# Mutating a minibinder against NusB

The target is the transcription antitermination protein NusB from Robiginitomaculum sp.

Target sequence: MNSAAQNHAKQHAIERRTARLRAVQALFQMDIGGMGARRVIEEFKENRLEGVDDTGAEGVADIALFEKLVRGVVEHQTAIDKAISAHLAKNWRLDRLDATVRGILRAASFEILQAPGTPTKVILDEYTDITGDFFSGPERGFVNAALDALARDERKDVLNA

Starting binder sequence: MSVDVEELLFLIISPDAEKSTAALEQIRESLKSGEIDPAEAASEVEKFIKSSDSGNEKFSRRKRIKLKTLLYFLEYLAKEQQ

Predicted structure:
């Protein structure tokens, strides 16, 4: 296979990862500011979907994926929050988590519940990596454990229904 | 008790999650009360990020992402006031 096809696939992966990061940032902003999804999405699309990192870790965000994630979390929020809450460690509450952690869990859980075409490993790897973009402590393990438990239950349950 | 935005930014990028979360909550409360102006706070965040370019140690990707995430929020609030 030629190197142009490999470069295109690499760019696509960066664009999707950037979209996921921007969606987490948008969800954070909505959460702490009490803002509506429509206005926040418009603000991000206007001037925040561009790559901001010269190292190549970010690129232009996949606009369609960004919108799907933010709108999807809002549209399905009750089911998403219920699923997350069922898989948090005992005595943890979703509303008491750091707002960025909550945004990560919401976006990842939307994909687990509503994007069956995206492999579970991809979702977990991407959002665990995004957690590492924000936190240097135990948050990666916490997020990975919650999402792994949720995916085993929800994707297994879809197959066994 | 005056609000020192720069001091709060140091806490936000701290590896200590408890301190980081508390600092963010203080910024939220100060924005709500009007003790912090969003446009001025956004300017402070931009200066803080740029200070790493001239300092002894560049901010890591993690620190820069946390600061940019806060900056996006502050910029939105500043636009709402205009």
């Amino acid at each position: 296979m030629n190197s142009a096809a490999q470069n295109h696939a690499k760019q696509h992966a960066i664009e999707r990862r950037t979209a996921r990061l921007r969606a987490v940032q948008a969800l954070f902003q909505m959460d702490i500011g009490g803002m509506g999804a429509r206005r926040v999405i418009e603000e991000f699309k206007e001037n925040r979907l561009e790559g901001v990192d010269d190292t190549g870790a970010e690129g232009v965000a996949d606009i369609a994926l960004f919108e799907k994630l933010v709108r999807g979390v809002v549209e399905h929020q009750t089911a998403i929050d219920k699923a997350i809450s069922a898989h948090l460690a005992k005595n943890w509450r979703l509303d008491r988590l750091d707002a960025t952690v909550r945004g990560i869990l919401r976006a990842a859980s939307f994909e687990i519940l509503q994007a069956p075409g995206t492999p579970t490993k991809v979702i977990l790897d991407e959002y665990t990596d995004i957690t590492g973009d924000f936190f240097s402590g135990p948050e990666r393990g916490f997020v990975n454990a919650a999402l792994d438990a949720l995916a085993r239950d929800e994707r297994k349950d879809v197959l066994n229904a | 008790m005056s609000v020192d935005v720069e001091e709060l930014l140091f806490l936000i990028i701290s590896p200590d999650a408890e301190k980081s979360t508390a600092a963010l909550e203080q910024i939220r409360e100060s924005l709500k009360s009007g003790e912090i102006d969003p446009a001025e706070a956004a300017s402070e965040v931009e200066k803080f990020i740029k200070s790493s370019d001239s300092g002894n140690e560049k901010f890591s990707r993690r620190k820069r992402i946390k600061l940019k995430t806060l900056l996006y929020f502050l910029e939105y609030l500043a636009k709402e006031q205009q």

All structures and binding changes described here are computational predictions, not experimental observations.

## 1. R28Y and Y72D

In the binder's second helix, Arg28 hydrogen-bonds to the backbone of target Ile32. In its fourth, Tyr72 lies against target Gln25, Phe44 and Arg48.

With R28Y and Y72D, the binder's predicted hold loosens sharply. No reliable complex emerges. A short, charged aspartate probably cannot cover the surface that the ring does, though either mutation could be responsible.

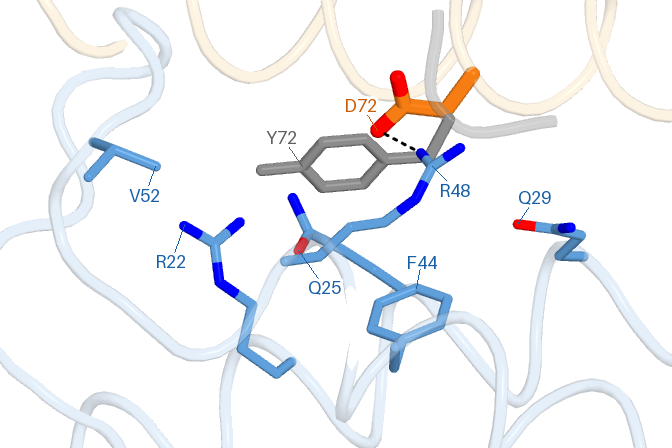
Y72D near target Gln25, Phe44 and Arg48, with the old side chain gray, the new one orange and target residues blue. Here and below, any dashes link polar atoms that lie close in one sampled model; some don't hold up in repeat predictions, and the text doesn't count them.

## 2. R61M and R62T

In the fourth helix, binder Arg61 forms salt bridges with target Asp53, Glu58 and Asp133. Arg62 hydrogen-bonds to the backbone of target Gly132 and Phe135.

This mutant is predicted to underperform the parent sequence. Uncharged Met61 only grazes Asp133, while Thr62 touches target residues 133 to 135 without arginine's hydrogen bonds. The combined loss of polar contacts is a plausible cause.

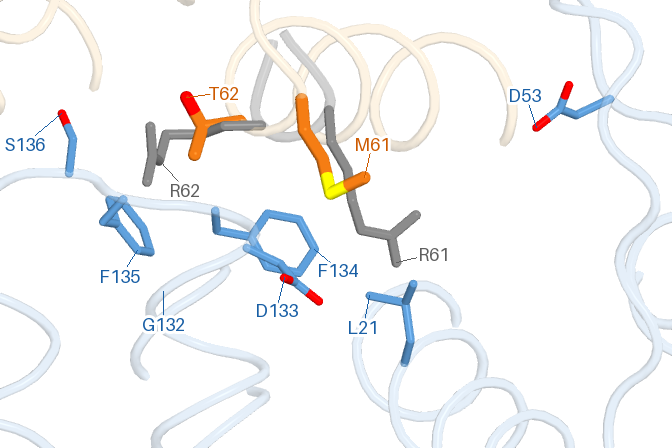
R61M and R62T near target Asp53, Gly132, Asp133 and Phe135.

## 3. K66T and T69M

Binder Lys66 rests against target Phe134. Thr69, a turn further along, hydrogen-bonds to target Gln25 and touches Phe28 and Phe134.

For K66T with T69M, the computed verdict is a large loss. The binder's placement is uncertain. Methionine lacks threonine's hydroxyl and may crowd the site, but shortening Lys66 could also contribute.

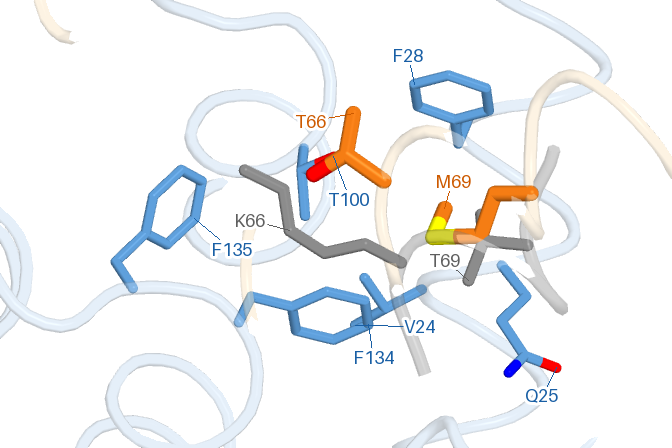
K66T and T69M near target Gln25, Phe28 and Phe134.

## 4. R61K and E80A

Binder Arg61 pairs with the target's acidic patch, and Glu80, near the binder's C-terminus, pairs with target Arg39.

According to the prediction, R61K and E80A make the binder worse at holding the target. Lys61 touches Thr55 and keeps only the bridge to Asp133, while Ala80 scarcely reaches Arg39. Losing ion pairs at both ends of the helix may explain the decline.

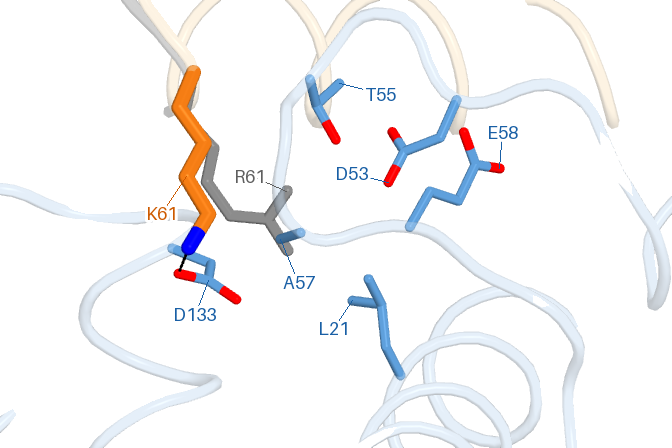
R61K near target Asp53, Thr55, Glu58 and Asp133.

## 5. I65H and Y76W

Binder Ile65 nestles against target Leu21, Asp133 and Phe134. Tyr76 meets target Gln29, Met35 and Glu43 and hydrogen-bonds to Arg39.

Against the target, I65H and Y76W make for a much worse predicted binder. His65 gains hydrogen bonds to the backbone of Thr55 and Asp133. Trp76 keeps tyrosine's neighbors but loses its hydrogen bond, and the Arg61 bridge to target Glu58 disappears. These contacts do not readily explain so large a drop, although the polar histidine may suit its partly hydrophobic surroundings poorly.

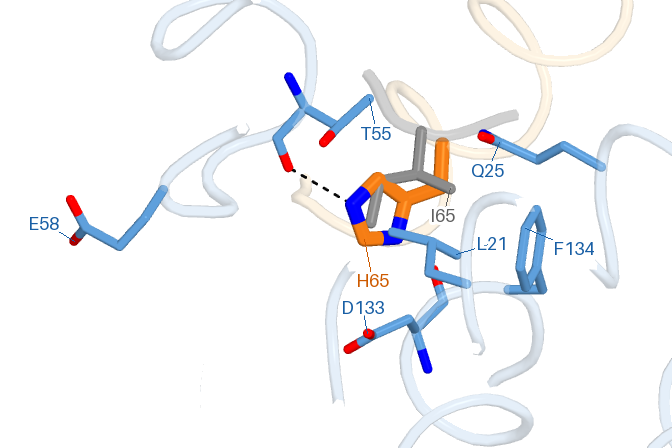
I65H near target Leu21, Thr55, Asp133 and Phe134.

## 6. I65F and T69L

Binder Ile65 and Thr69 both touch target Phe134, and Thr69 also bonds to Gln25.

With I65F and T69L applied, binding is expected to be greatly reduced. The model finds no dependable arrangement. Two larger side chains on adjacent turns may overfill the site, and leucine cannot supply the hydrogen bond.

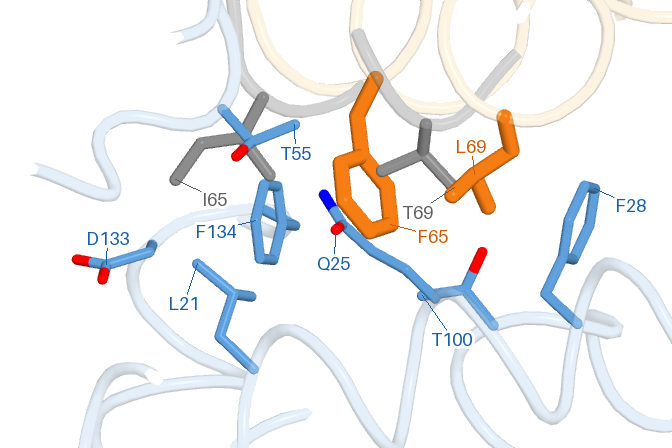
I65F and T69L near target Leu21, Gln25, Phe28 and Phe134.

## 7. P15E and T69E

Pro15, in a binder loop, only brushes target Ser136, whereas Thr69 sits among target Gln25, Phe28 and Phe134.

With P15E and T69E, the modelled grip weakens severely. The docking is again uncertain. A charge beside aromatic rings is probably costly. Every Thr69 replacement has fared badly, suggesting a need for its small size or hydroxyl, though none comes alone.

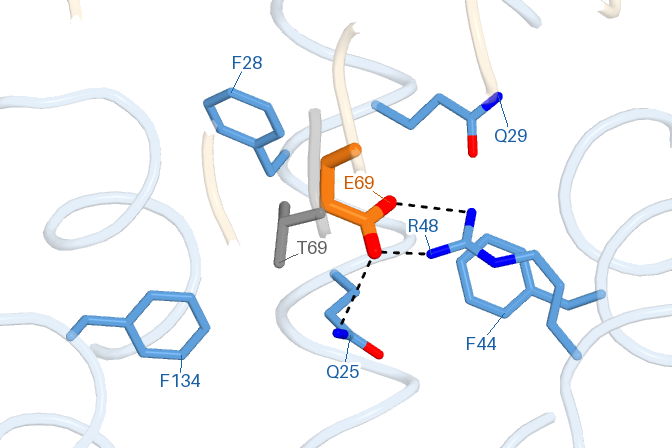
T69E near target Gln25, Phe28 and Phe134.

## 8. Y72W and F73A

Binder Tyr72 contacts target Gln25, Phe44 and Arg48. Its neighbor Phe73 covers target Gln29, Ile32, Gly33 and Met35.

The binder with Y72W and F73A is predicted to outbind the parent sequence. Trp72 keeps tyrosine's partners and reaches Arg22, while Ala73 meets Phe28 and Gln29. Binder Arg28 moves its hydrogen bond to the backbone of target Asp31 and gains a salt bridge with that residue, despite approaching the like-charged Arg102. The broader ring may cover more surface while alanine lets the helix settle, but their contributions cannot be separated. Both mutations enter the parent sequence.

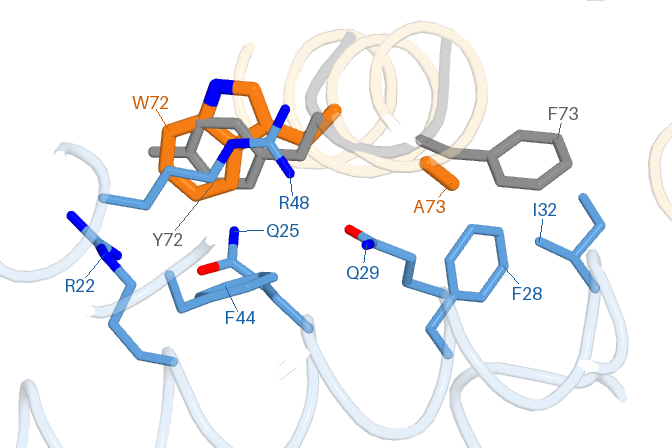
Y72W and F73A near target Arg22, Gln25, Phe28, Phe44 and Arg48.

## 9. R61K and L70M

Binder Arg61 still bridges target Asp53, Glu58 and Asp133, and Leu70 touches target Phe28.

For R61K with L70M, the computed verdict is roughly neutral, so the parent sequence stays. Met70 preserves the hydrophobic contact, but Lys61 loses the bridges and only skims Thr55. Either those bridges are dispensable here or something compensates, perhaps the restored contact between binder Ile65 and target Leu21.

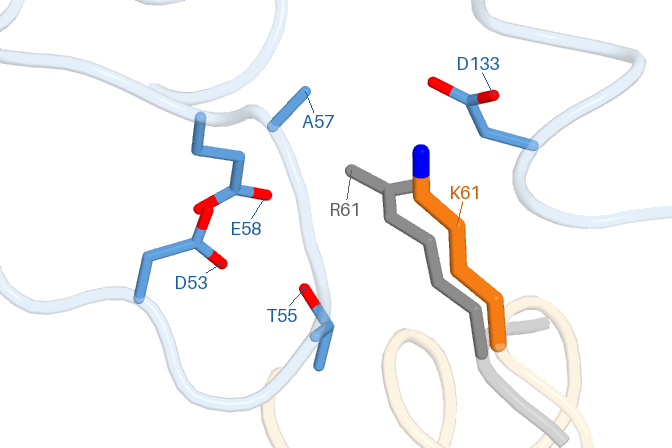
R61K near target Asp53, Thr55, Glu58 and Asp133.

## 10. R61K and K66I

This mutant alters binder Arg61 at the acidic patch and Lys66, which now lies along target Phe134 and Phe135.

According to the prediction, R61K and K66I leave the binder far worse at holding the target. Lys61 again forms no bridges, Ile66 touches only Phe134, and binder Arg62 loses its bond to the Phe135 backbone. Since R61K is tolerated alongside L70M, suspicion falls on K66I or the combination. Lysine's long, flexible chain may fit these rings better than a branched one.

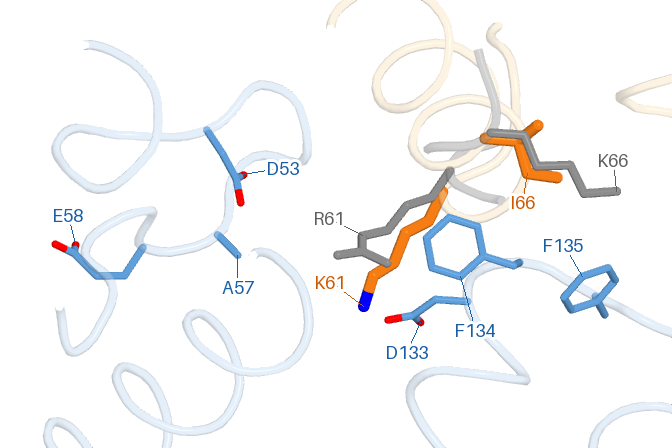
R61K and K66I near target Asp133, Phe134 and Phe135.

## 11. Y76S and L77M

Binder Tyr76 lies against target Gln29, Met35, Arg39 and Glu43, and Leu77 touches target Gly33 and Met35.

Against the target, Y76S and L77M make for a better predicted binder. Ser76 hydrogen-bonds to Gln29 and Glu43 and still touches Met35, while Met77 keeps only the Gly33 contact. A small hydroxyl-bearing side chain seems to suit this polar spot better than a ring. Both mutations are carried forward.

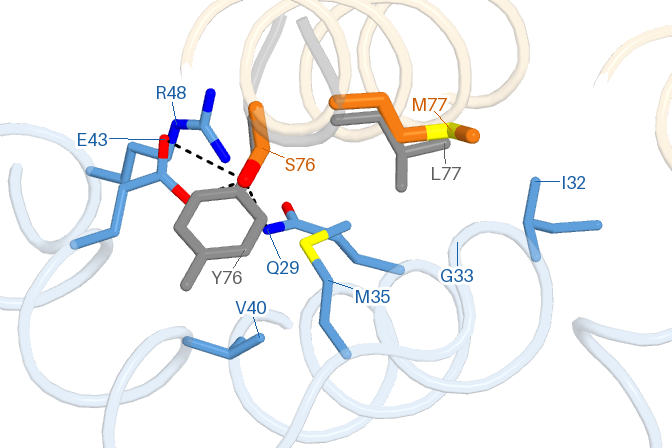
Y76S and L77M near target Gln29, Gly33, Met35 and Glu43.

## 12. E18A and I65L

Glu18, in the binder's second helix, has no lasting target contact. Ile65 touches target Asp133 and Phe134.

With E18A and I65L applied, predicted binding is essentially maintained, and the parent sequence is kept. Ala18 remains out of contact, and Leu65, an isomer of isoleucine, keeps the same neighbors. Binder Arg61 loses its bridges to target Asp53 and Glu58 at little apparent cost.

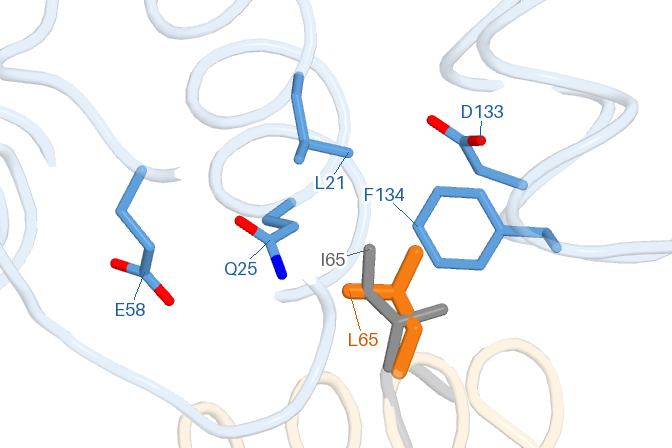
I65L near target Leu21, Asp133 and Phe134.

## 13. I65L and E80L

Binder Ile65 sits by target Asp133 and Phe134, while Glu80 pairs with target Arg39.

With I65L and E80L, the computed hold is about unchanged, and neither is adopted. Leu65 keeps its neighbors, and Leu80 lies against Met35 and Arg39. Nonpolar contact may make up for the lost salt bridge.

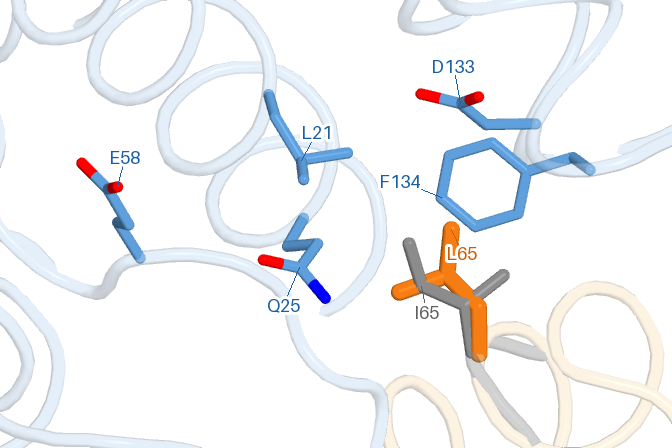
I65L near target Glu58, Asp133 and Phe134.

## 14. D53T and I65L

The binder's own Asp53, in its third helix, makes no persistent target contact, unlike Ile65 beside target Phe134.

The binder with D53T and I65L is predicted to roughly match the parent sequence, which is retained. Thr53 stays off the interface and Leu65 keeps isoleucine's contacts, which probably explains the indifference.

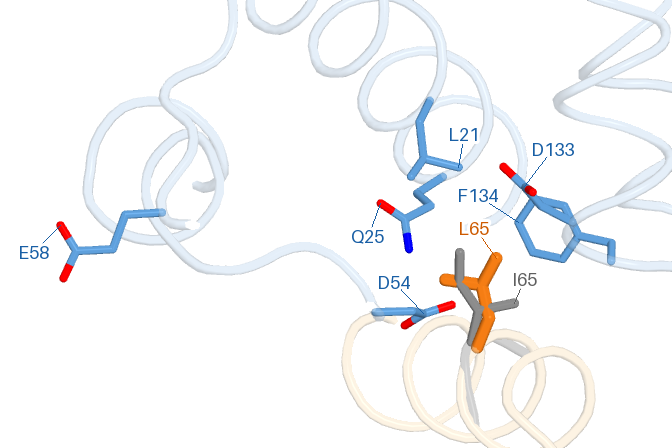
I65L near target Asp54, Asp133 and Phe134.

## 15. I65L and M77L

Binder Ile65 contacts target Asp133 and Phe134, and Met77 touches target Gly33.

For I65L with M77L, the computed verdict is about neutral, and the parent sequence stands. Leu65 adds a contact with Thr55, Leu77 only grazes Gly33 and Met35, and binder Arg61 loses its salt bridges. Because I65L appears neutral throughout, the harmless return to Leu77 suggests that Y76S supplies most of the gain in mutant 11.

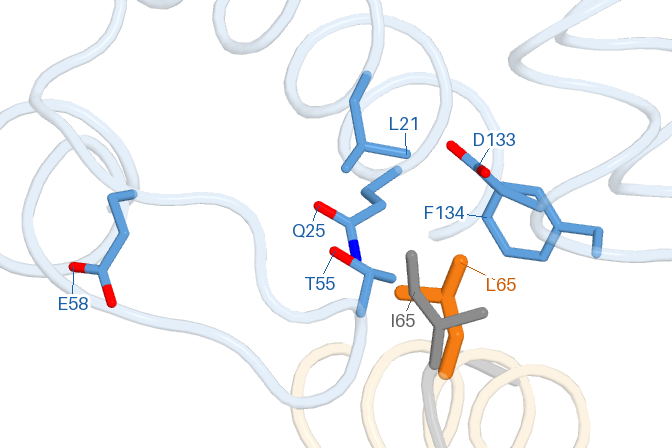
I65L near target Thr55, Asp133 and Phe134.

## The resulting design

The best design is mutant 11, carrying Y72W, F73A, Y76S and L77M. Its interface is modelled with confidence, and it is predicted to bind far better than the starting binder.

Final binder sequence: MSVDVEELLFLIISPDAEKSTAALEQIRESLKSGEIDPAEAASEVEKFIKSSDSGNEKFSRRKRIKLKTLLWALESMAKEQQ

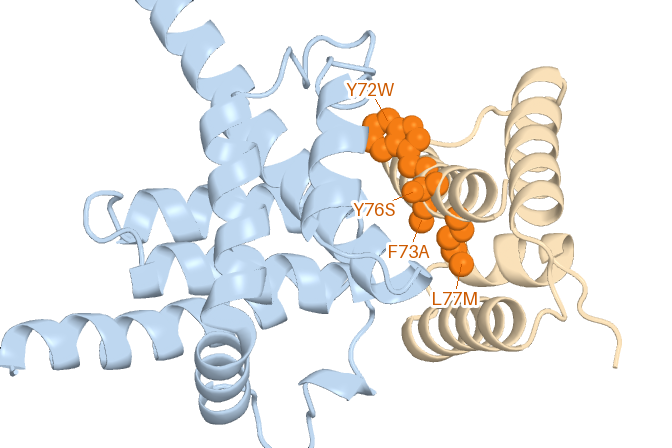
The whole final complex, with the target pale blue, the binder pale orange and the side chains that differ from the start as orange spheres.

## What the predictions favor

The binder's fourth helix carries most of the interface. At its center, the predictions favor threonine at 69 for target Gln25, Phe28 and Phe134, and a broad aromatic at 72 for target Arg22, Phe44 and Arg48. They pair that ring with small side chains: alanine at 73, and serine at 76 to bond with target Gln29 and Glu43.

Around target Phe134, they favor isoleucine or leucine at 65, lysine at 66, and arginine at 62 to engage the backbone. In the second helix, binder Arg28 complements target Asp31. The salt bridges of binder Arg61 and Glu80 appear negotiable, and position 77 accepts methionine or leucine.

The changes to avoid are larger or charged residues at 69, rings at 65, aspartate at 72, shorter branched residues at 62 or 66, and tryptophan at 76. Each warning rests on paired mutations, so the blame on any single position remains an inference.